An exposed β-strand edge beside a helix poses a double chemical problem: a binder must replace the water that satisfies the strand's backbone while fitting side chains against the neighboring surface. Here that site belonged to an ACT domain-containing protein from Candidatus Bathyarchaeota archaeon, and the binder was a 94-residue minibinder. All structures and outcomes described were computed, and none was measured.

Target sequence: MCGEYMLSIDGIGSIDTVIKSLLVIRRSRLKFRSVEATTNGYGVKIKIRINGLDDEASWIARKIESIASIASVQLLKGDC

Starting binder: QEIDLDEADLSLRIRRNDDGTVSVHIRVSNDGFDLDLRLTFNADDKSKAEIEWRMKDDRDSSQARKFKALVMAIVIEILKNLGLDPSDFKFNFD

Structure prediction before any mutation:
Amino acid sequence: MCGEYMLSIDGIGSIDTVIKSLLVIRRSRLKFRSVEATTNGYGVKIKIRINGLDDEASWIARKIESIASIASVQLLKGDC
Amino acid sequence: QEIDLDEADLSLRIRRNDDGTVSVHIRVSNDGFDLDLRLTFNADDKSKAEIEWRMKDDRDSSQARKFKALVMAIVIEILKNLGLDPSDFKFNFD
């Protein structure tokens, strides 16, 4: 789908890391389609599907990557 | 028996469905506890929504109480992130 992106996020910590990532998306006013997150002991994995433009998705990925507990963010563009 | 919340596995799935509802599925588990929560509600406007929630495998202990509080905090933050007022919802745990 055109305009759909997936953020694949790896980090450390707990649910606070997930909430901080969601706050970035909320402030961008982009709507997420889905969020999947798992935590165990020290690891956090988050996948967020969002709708938006290339520049918007890239900006959000960079903002999430700046969160101290985030180790990596991979931005994947939906089929278009 | 006391369980450290940092040592529990947490699984969260939030999805906006095609019918305009939002589905939330949260599971918190470790060796002694398994809490599974599912909610579906309409988050897109002020129209009346069907809100379903159900808690399975609830435990009455101090650690189960901490897990319930964690799950409730997560639900509250999800609602805020969707632009909703959590005080407009009624939540019951056993």

In the starting model, the binder's first strand paired with the target strand from Arg33 to Thr39, while its helix lay against target Ile15, Ile19, Leu22 and Arg26. All edits were made in the binder, and each mutant was compared with the parent sequence, the best design up to that point.

## Mutant 1

Relative to the parent sequence, Leu10Asn/Arg16Trp/Leu82Phe was predicted to strongly disfavor complex formation. No reliable pose emerged. Binder Leu10 had rested against target Ile15 and Thr39, while Arg16 and Leu82 met target Phe32. A polar amide at one end of the interface and bulky rings at the other may both have fitted poorly.

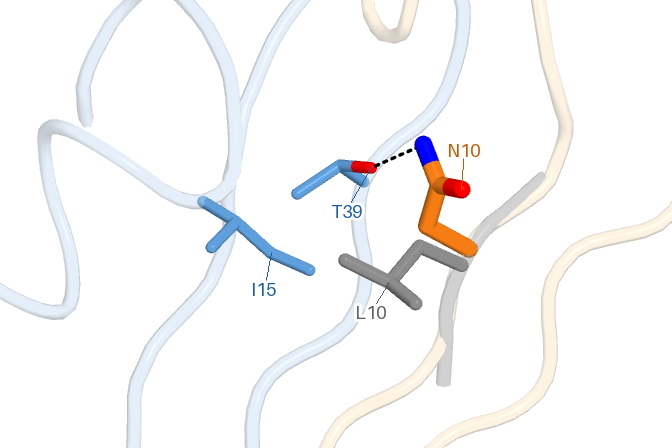
Leu10Asn near target Ile15 and Thr39, with the old side chain gray, the new one orange and target residues blue. Each close-up shows one of several predicted models, with close polar atoms joined by dashes; the text follows the consensus of the predictions, so the two can differ.

## Mutant 2

Modeling suggested that, upon Asp9Leu/Arg15Trp/Arg16Ile, the binder lost much of its affinity. Its placement became uncertain. Binder Arg15 had contacted target Ser34, and Arg16 had hydrogen-bonded to the backbone of target Phe32, which an isoleucine side chain cannot do.

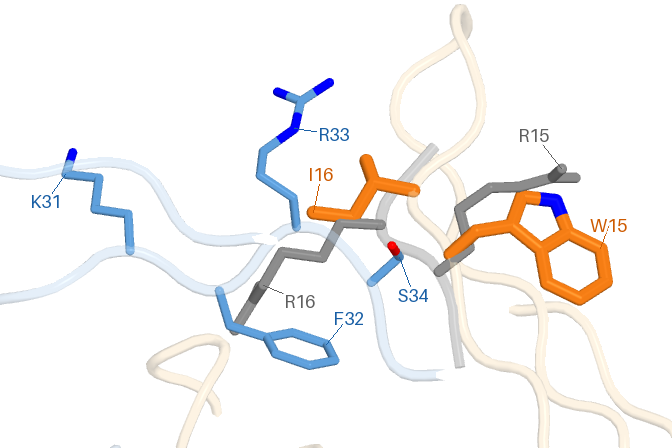
Arg16Ile and Arg15Trp near target Lys31, Phe32, Arg33 and Ser34.

## Mutant 3

Predicted binding after Leu10Asn/Ser11Phe/Leu12Met/Asn81Met deteriorated sharply. Without a dependable pose, the new contacts could not be read. Binder Leu12 had lain on target Ala37 and Asn81 on target Leu22. The recurrence of Leu10Asn cast suspicion on polarity beside target Ile15, without isolating it.

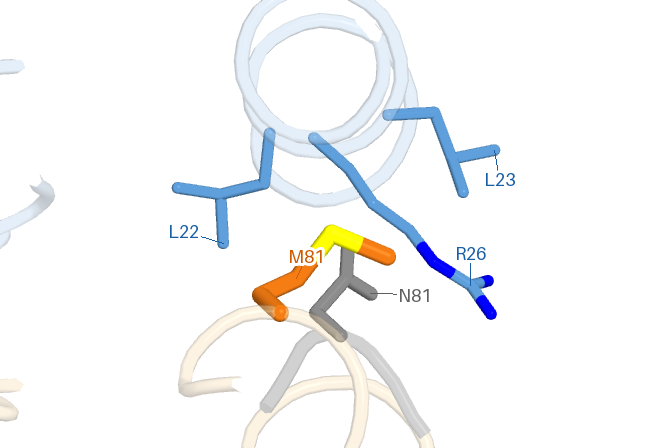
Asn81Met near target Leu22, Leu23 and Arg26.

## Mutant 4

The modeled hold of Leu10Glu/Leu12Arg/Ile14Ser/Leu82Ile was far looser than that of the parent sequence. No settled complex was found. Binder positions 10, 12 and 14 had covered target Ile15, Ala37, Phe32 and Val35, a nonpolar surface where charged or polar groups would probably shed water with little compensation.

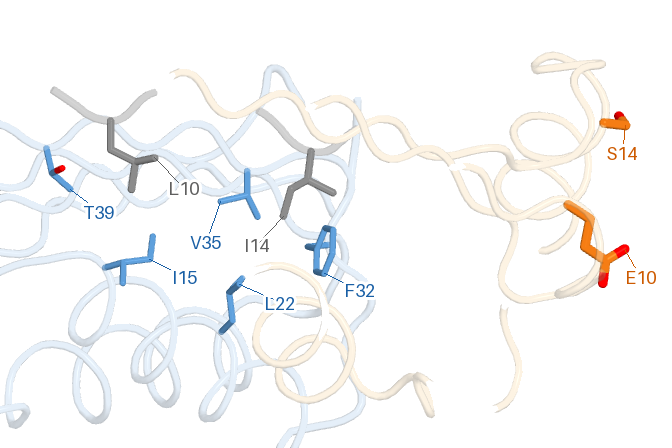
Leu10Glu and Ile14Ser, overlaid on the earlier pose, near target Ile15, Leu22, Phe32, Val35 and Thr39.

## Mutant 5

Under Leu10Ile/Asp58Val/Ala64Val/Pro86Val, interaction was predicted to be strongly favored, and this became the parent sequence. Binder Ile10 kept its contact with target Ile15 and its backbone pairing with Thr39, and its β-branching may have suited the strand. Binder Asp6 gained a hydrogen bond to target Ser14, and Ile78 replaced Ile74 against target Ile15. The new valines made no persistent target contact, though indirect contributions remained possible.

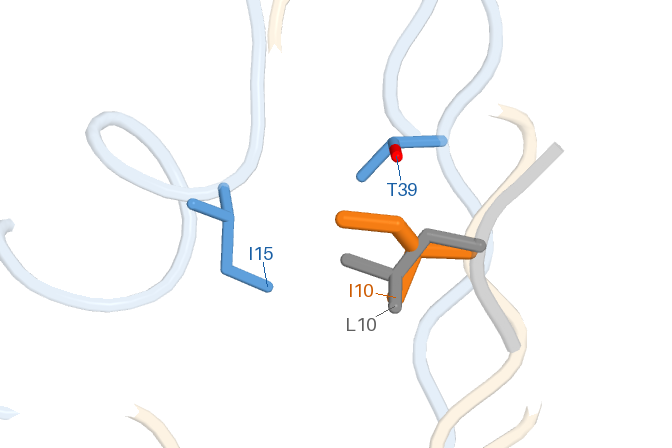
Leu10Ile near target Ile15 and Thr39.

## Mutant 6

Leu12Met/Ile78Val/Leu82Val/Leu84Met appeared to disfavor complex formation in the model. Binder Met12 reached target Val18, but positions 78 and 84 lost target Ile15 and Phe32, respectively. Whereas binder Leu82 had spanned target Leu22, Phe32 and Val35, the shorter valine only grazed Phe32, suggesting an underfilled hydrophobic patch.

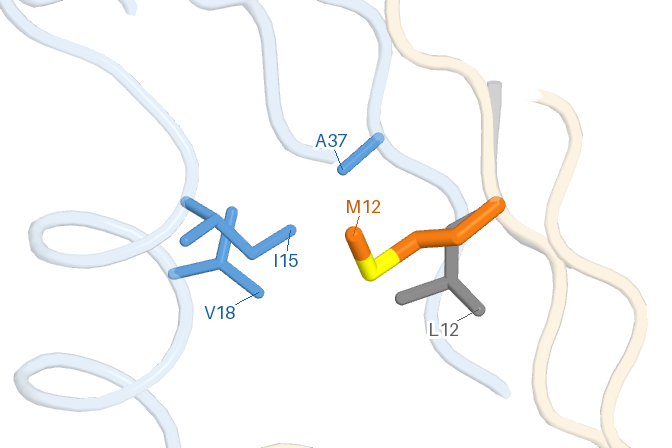
Leu12Met near target Ile15, Val18 and Ala37.

## Mutant 7

Upon Asp6Pro/Ile14Met/Gly83Glu, the binder lost predicted affinity. Binder Met14 added contacts with target Leu22 and Val35, and Glu83 formed a salt bridge with target Arg26. However, Pro6 gave up target Ser14, and binder Lys80 lost its backbone hydrogen bond to Arg26. The attractive new contacts apparently did not repay the losses.

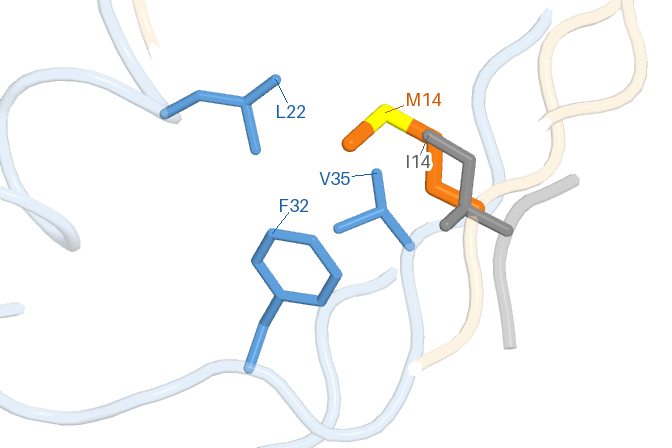
Ile14Met near target Leu22, Phe32 and Val35.

## Mutant 8

Computed binding after Ala8Tyr/Leu12Glu/Ile14Gln/Ile74Met fell steeply. The binder could not be placed reliably. Its Ala8 and Ile74 had scarcely met the target, so the likelier cause was polarity at positions 12 and 14, facing target Ala37 and Phe32.

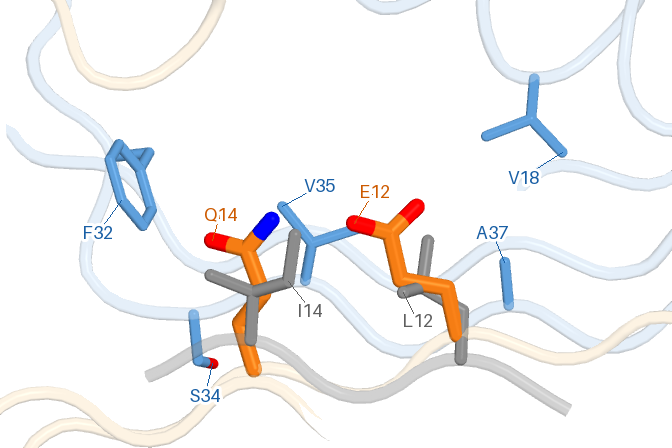
Ile14Gln and Leu12Glu, overlaid on the earlier pose, near target Val18, Phe32, Ser34, Val35 and Ala37.

## Mutant 9

Judged against the parent sequence, the predicted hold of Leu12Met/Leu82Phe/Leu84Thr was much looser. Binder Met12 again reached target Val18, but Phe82 retained only target Phe32, and Thr84 lost that ring. Binder Arg16 also lost its hydrogen bond to the Phe32 backbone. Shape, rather than bulk alone, seemed to matter at position 82.

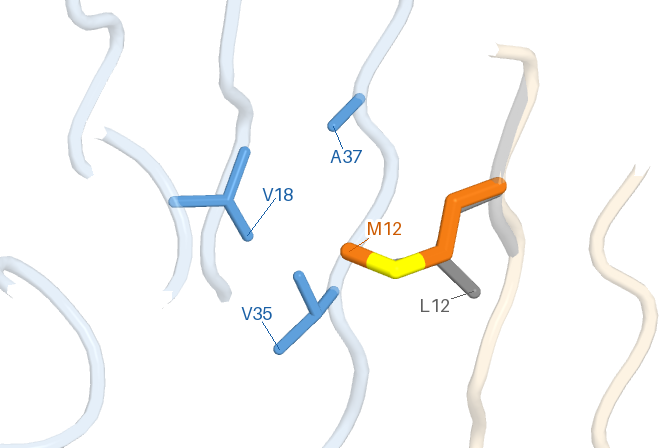
Leu12Met near target Val18, Val35 and Ala37.

## Mutant 10

Under Asp6Glu/Leu12Phe/Leu84Ile, interaction was expected to be essentially unaffected, and the parent sequence was kept. Binder Phe12 spread onto target Val18 and Val35, and Ile84 preserved the contact with target Phe32. Binder Glu6 touched target Ser14 without hydrogen bonding, and the binder helix lost contacts with target Ile15 and Ile19, perhaps offsetting the ring's wider coverage.

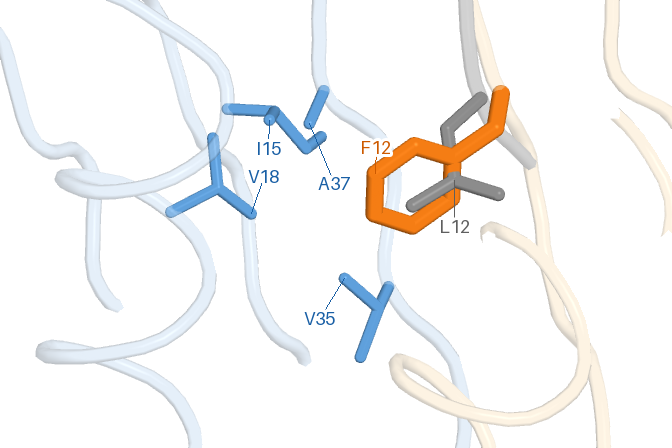
Leu12Phe near target Ile15, Val18, Val35 and Ala37.

## Mutant 11

Asp6Arg/His25Arg/Ser29His/Asp88Ala left predicted complex formation about the same and was not adopted. Binder Arg6 lay against target Ser14 without the aspartate's hydrogen bond, suggesting that this bond was dispensable. The other edited residues had no lasting target contact.

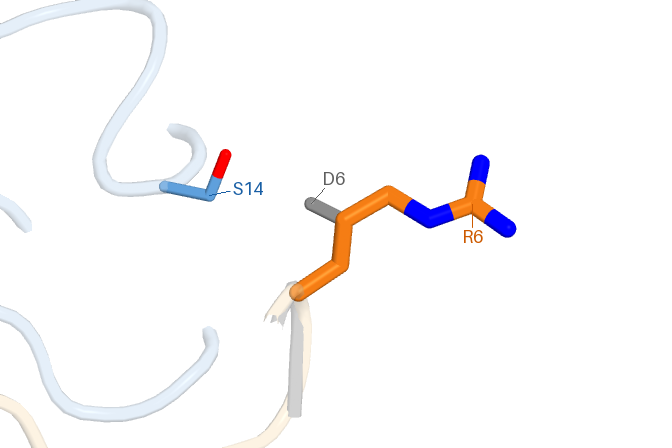
Asp6Arg near target Ser14.

## Mutant 12

Modeling suggested that, upon Asp6Arg/Ser29His/Asn30Tyr, the binder gained affinity, and these edits entered the parent sequence. Binder Arg6 now also touched target Asp16, an electrostatically suitable neighbor, although no salt bridge appeared. Binder Asn81 gained a hydrogen bond to target Arg26 as Lys80 lost one. Since mutant 11 shared Arg6 and His29, the difference lay in adding Tyr30 or omitting Arg25 and Ala88, none of which held a steady target contact.

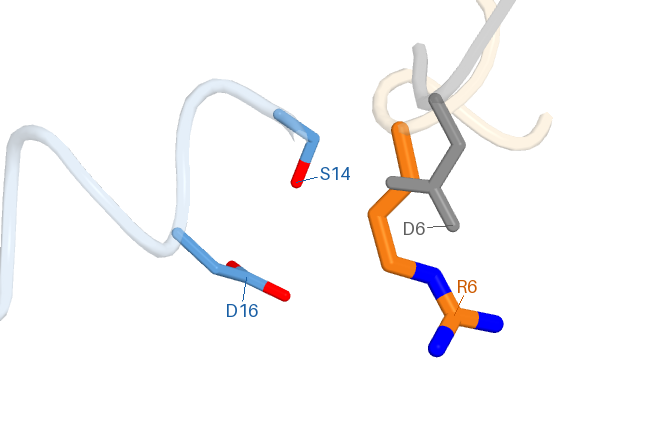
Asp6Arg near target Ser14 and Asp16.

## Mutant 13

Predicted binding after Ile10Ala/Glu77Phe/Leu82Met deteriorated greatly. Binder Ala10 still paired with target Thr39 but no longer reached Ile15, while Met82 lost target Leu22. Binder Phe77 merely maintained the contact with target Ile19. Backbone pairing seemed insufficient once the adjoining hydrophobic packing had thinned.

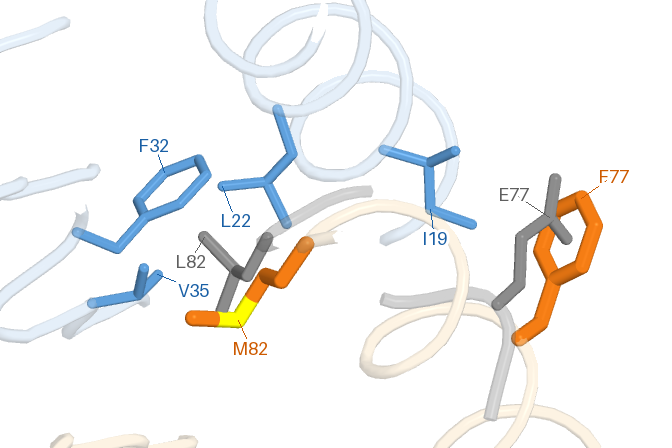
Leu82Met and Glu77Phe near target Ile19, Leu22, Phe32 and Val35.

## Mutant 14

The modeled hold of Ala8Ser/Ile14Phe/Arg16Trp/Glu77Gln was looser than that of the parent sequence. Binder Phe14 traded target Phe32 for Val35. Binder Trp16 removed a like-charge approach to target Lys31 but forfeited the hydrogen bond to the Phe32 backbone. Contacts at positions 8 and 77 were unchanged, pointing tentatively to the aromatic edits.

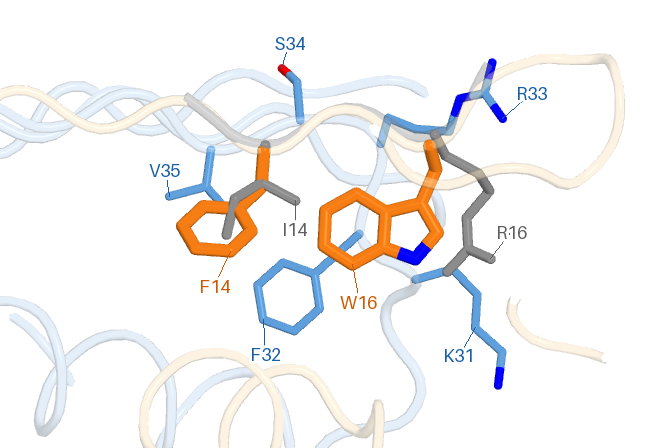
Arg16Trp and Ile14Phe near target Lys31, Phe32, Arg33, Ser34 and Val35.

## Mutant 15

Under Glu77Gln/Ile78Ala/Asp88Gly, interaction was predicted to be favored, and this became the parent sequence. Binder Gln77 stayed on target Ile19, Gly88 made no stable contact, and Ala78 largely surrendered the isoleucine's packing against target Ile15, Ile19 and Leu22. Binder Leu82 newly reached target Ile25, but the contacts did not clearly explain the gain.

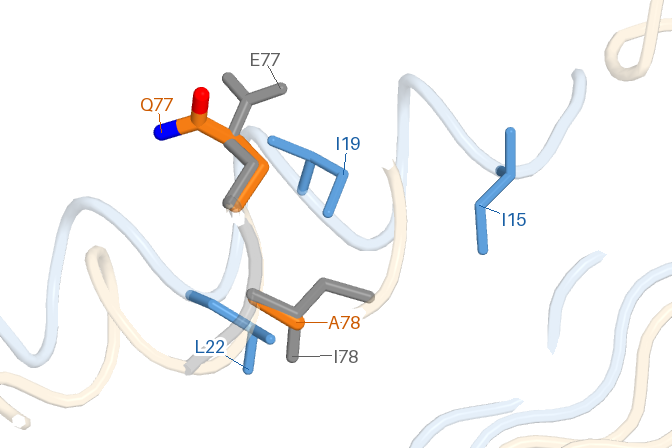
Ile78Ala and Glu77Gln near target Ile15, Ile19 and Leu22.

## Mutant 16

Relative to the parent sequence, Ala8Leu/Asp9Tyr/Ile10Tyr/Arg13Gln was predicted to strongly disfavor complex formation. Binder Tyr9 added target Gly41, and Tyr10 touched target Val18, Ala37 and Thr39 as well as Ile15. Yet binder position 8 lost its backbone hydrogen bond to Thr39, Gln13 only brushed target Glu36, and Arg6 left target Ser14 and Asp16. The added bulk may have displaced this end of the strand.

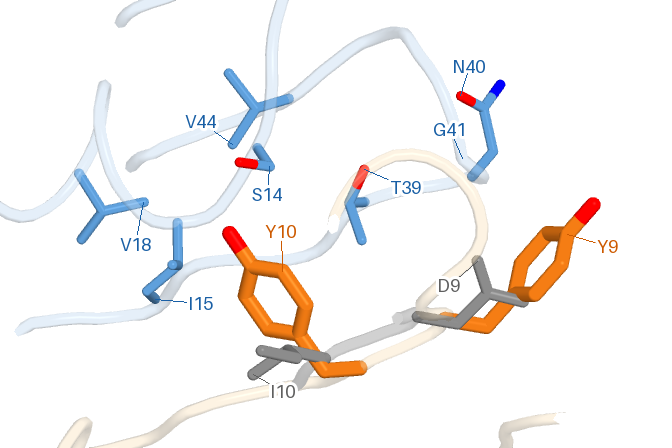
Ile10Tyr and Asp9Tyr near target Ser14, Ile15, Val18, Thr39, Asn40, Gly41 and Val44.

## Requirements of the site

The best design was mutant 15, which accumulated the edits of mutants 5, 12 and 15. It had a confidently modeled interface and was predicted to bind far better than the starting binder.

Final binder: QEIDLREADISLRIRRNDDGTVSVHIRVHYDGFDLDLRLTFNADDKSKAEIEWRMKDVRDSSQVRKFKALVMAIVIQALKNLGLDVSGFKFNFD

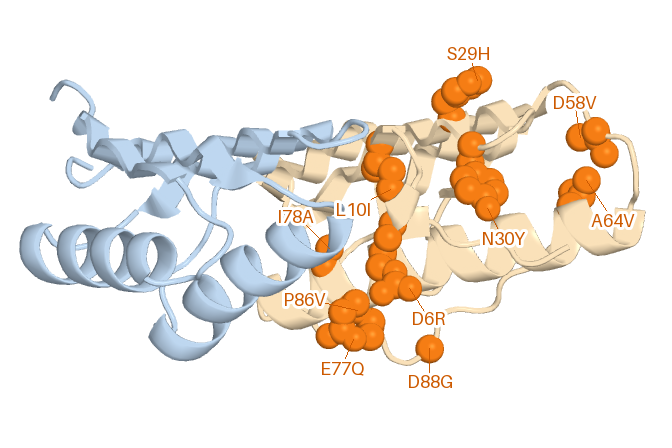
The final complex, with the target pale blue, the binder pale orange and side chains differing from the start as orange spheres.

Because edits came in groups, the preferences remained inferences. The predictions favored a strand pairing binder positions 10, 12, 14 and 16 with the backbone of target Thr39, Ala37, Val35 and Arg33. Along it, they favored isoleucine at 10 against target Ile15, leucine or phenylalanine at 12, isoleucine at 14 against target Phe32, and arginine at 16 to hydrogen-bond to the Phe32 backbone. Beside the strand, they favored binder Leu82 across target Leu22, Ile25, Phe32 and Val35, with leucine or isoleucine at 84. Binder Arg6 and Gln77 were compatible with the margins of the site, and position 78 did not need a large side chain.

The predictions argued against polar or charged residues at binder positions 10, 12 and 14, against alanine or tyrosine at 10, and against replacing Arg16 or Leu82. They favored complete strand pairing backed by well-fitted hydrophobic side chains over additional contacts for their own sake.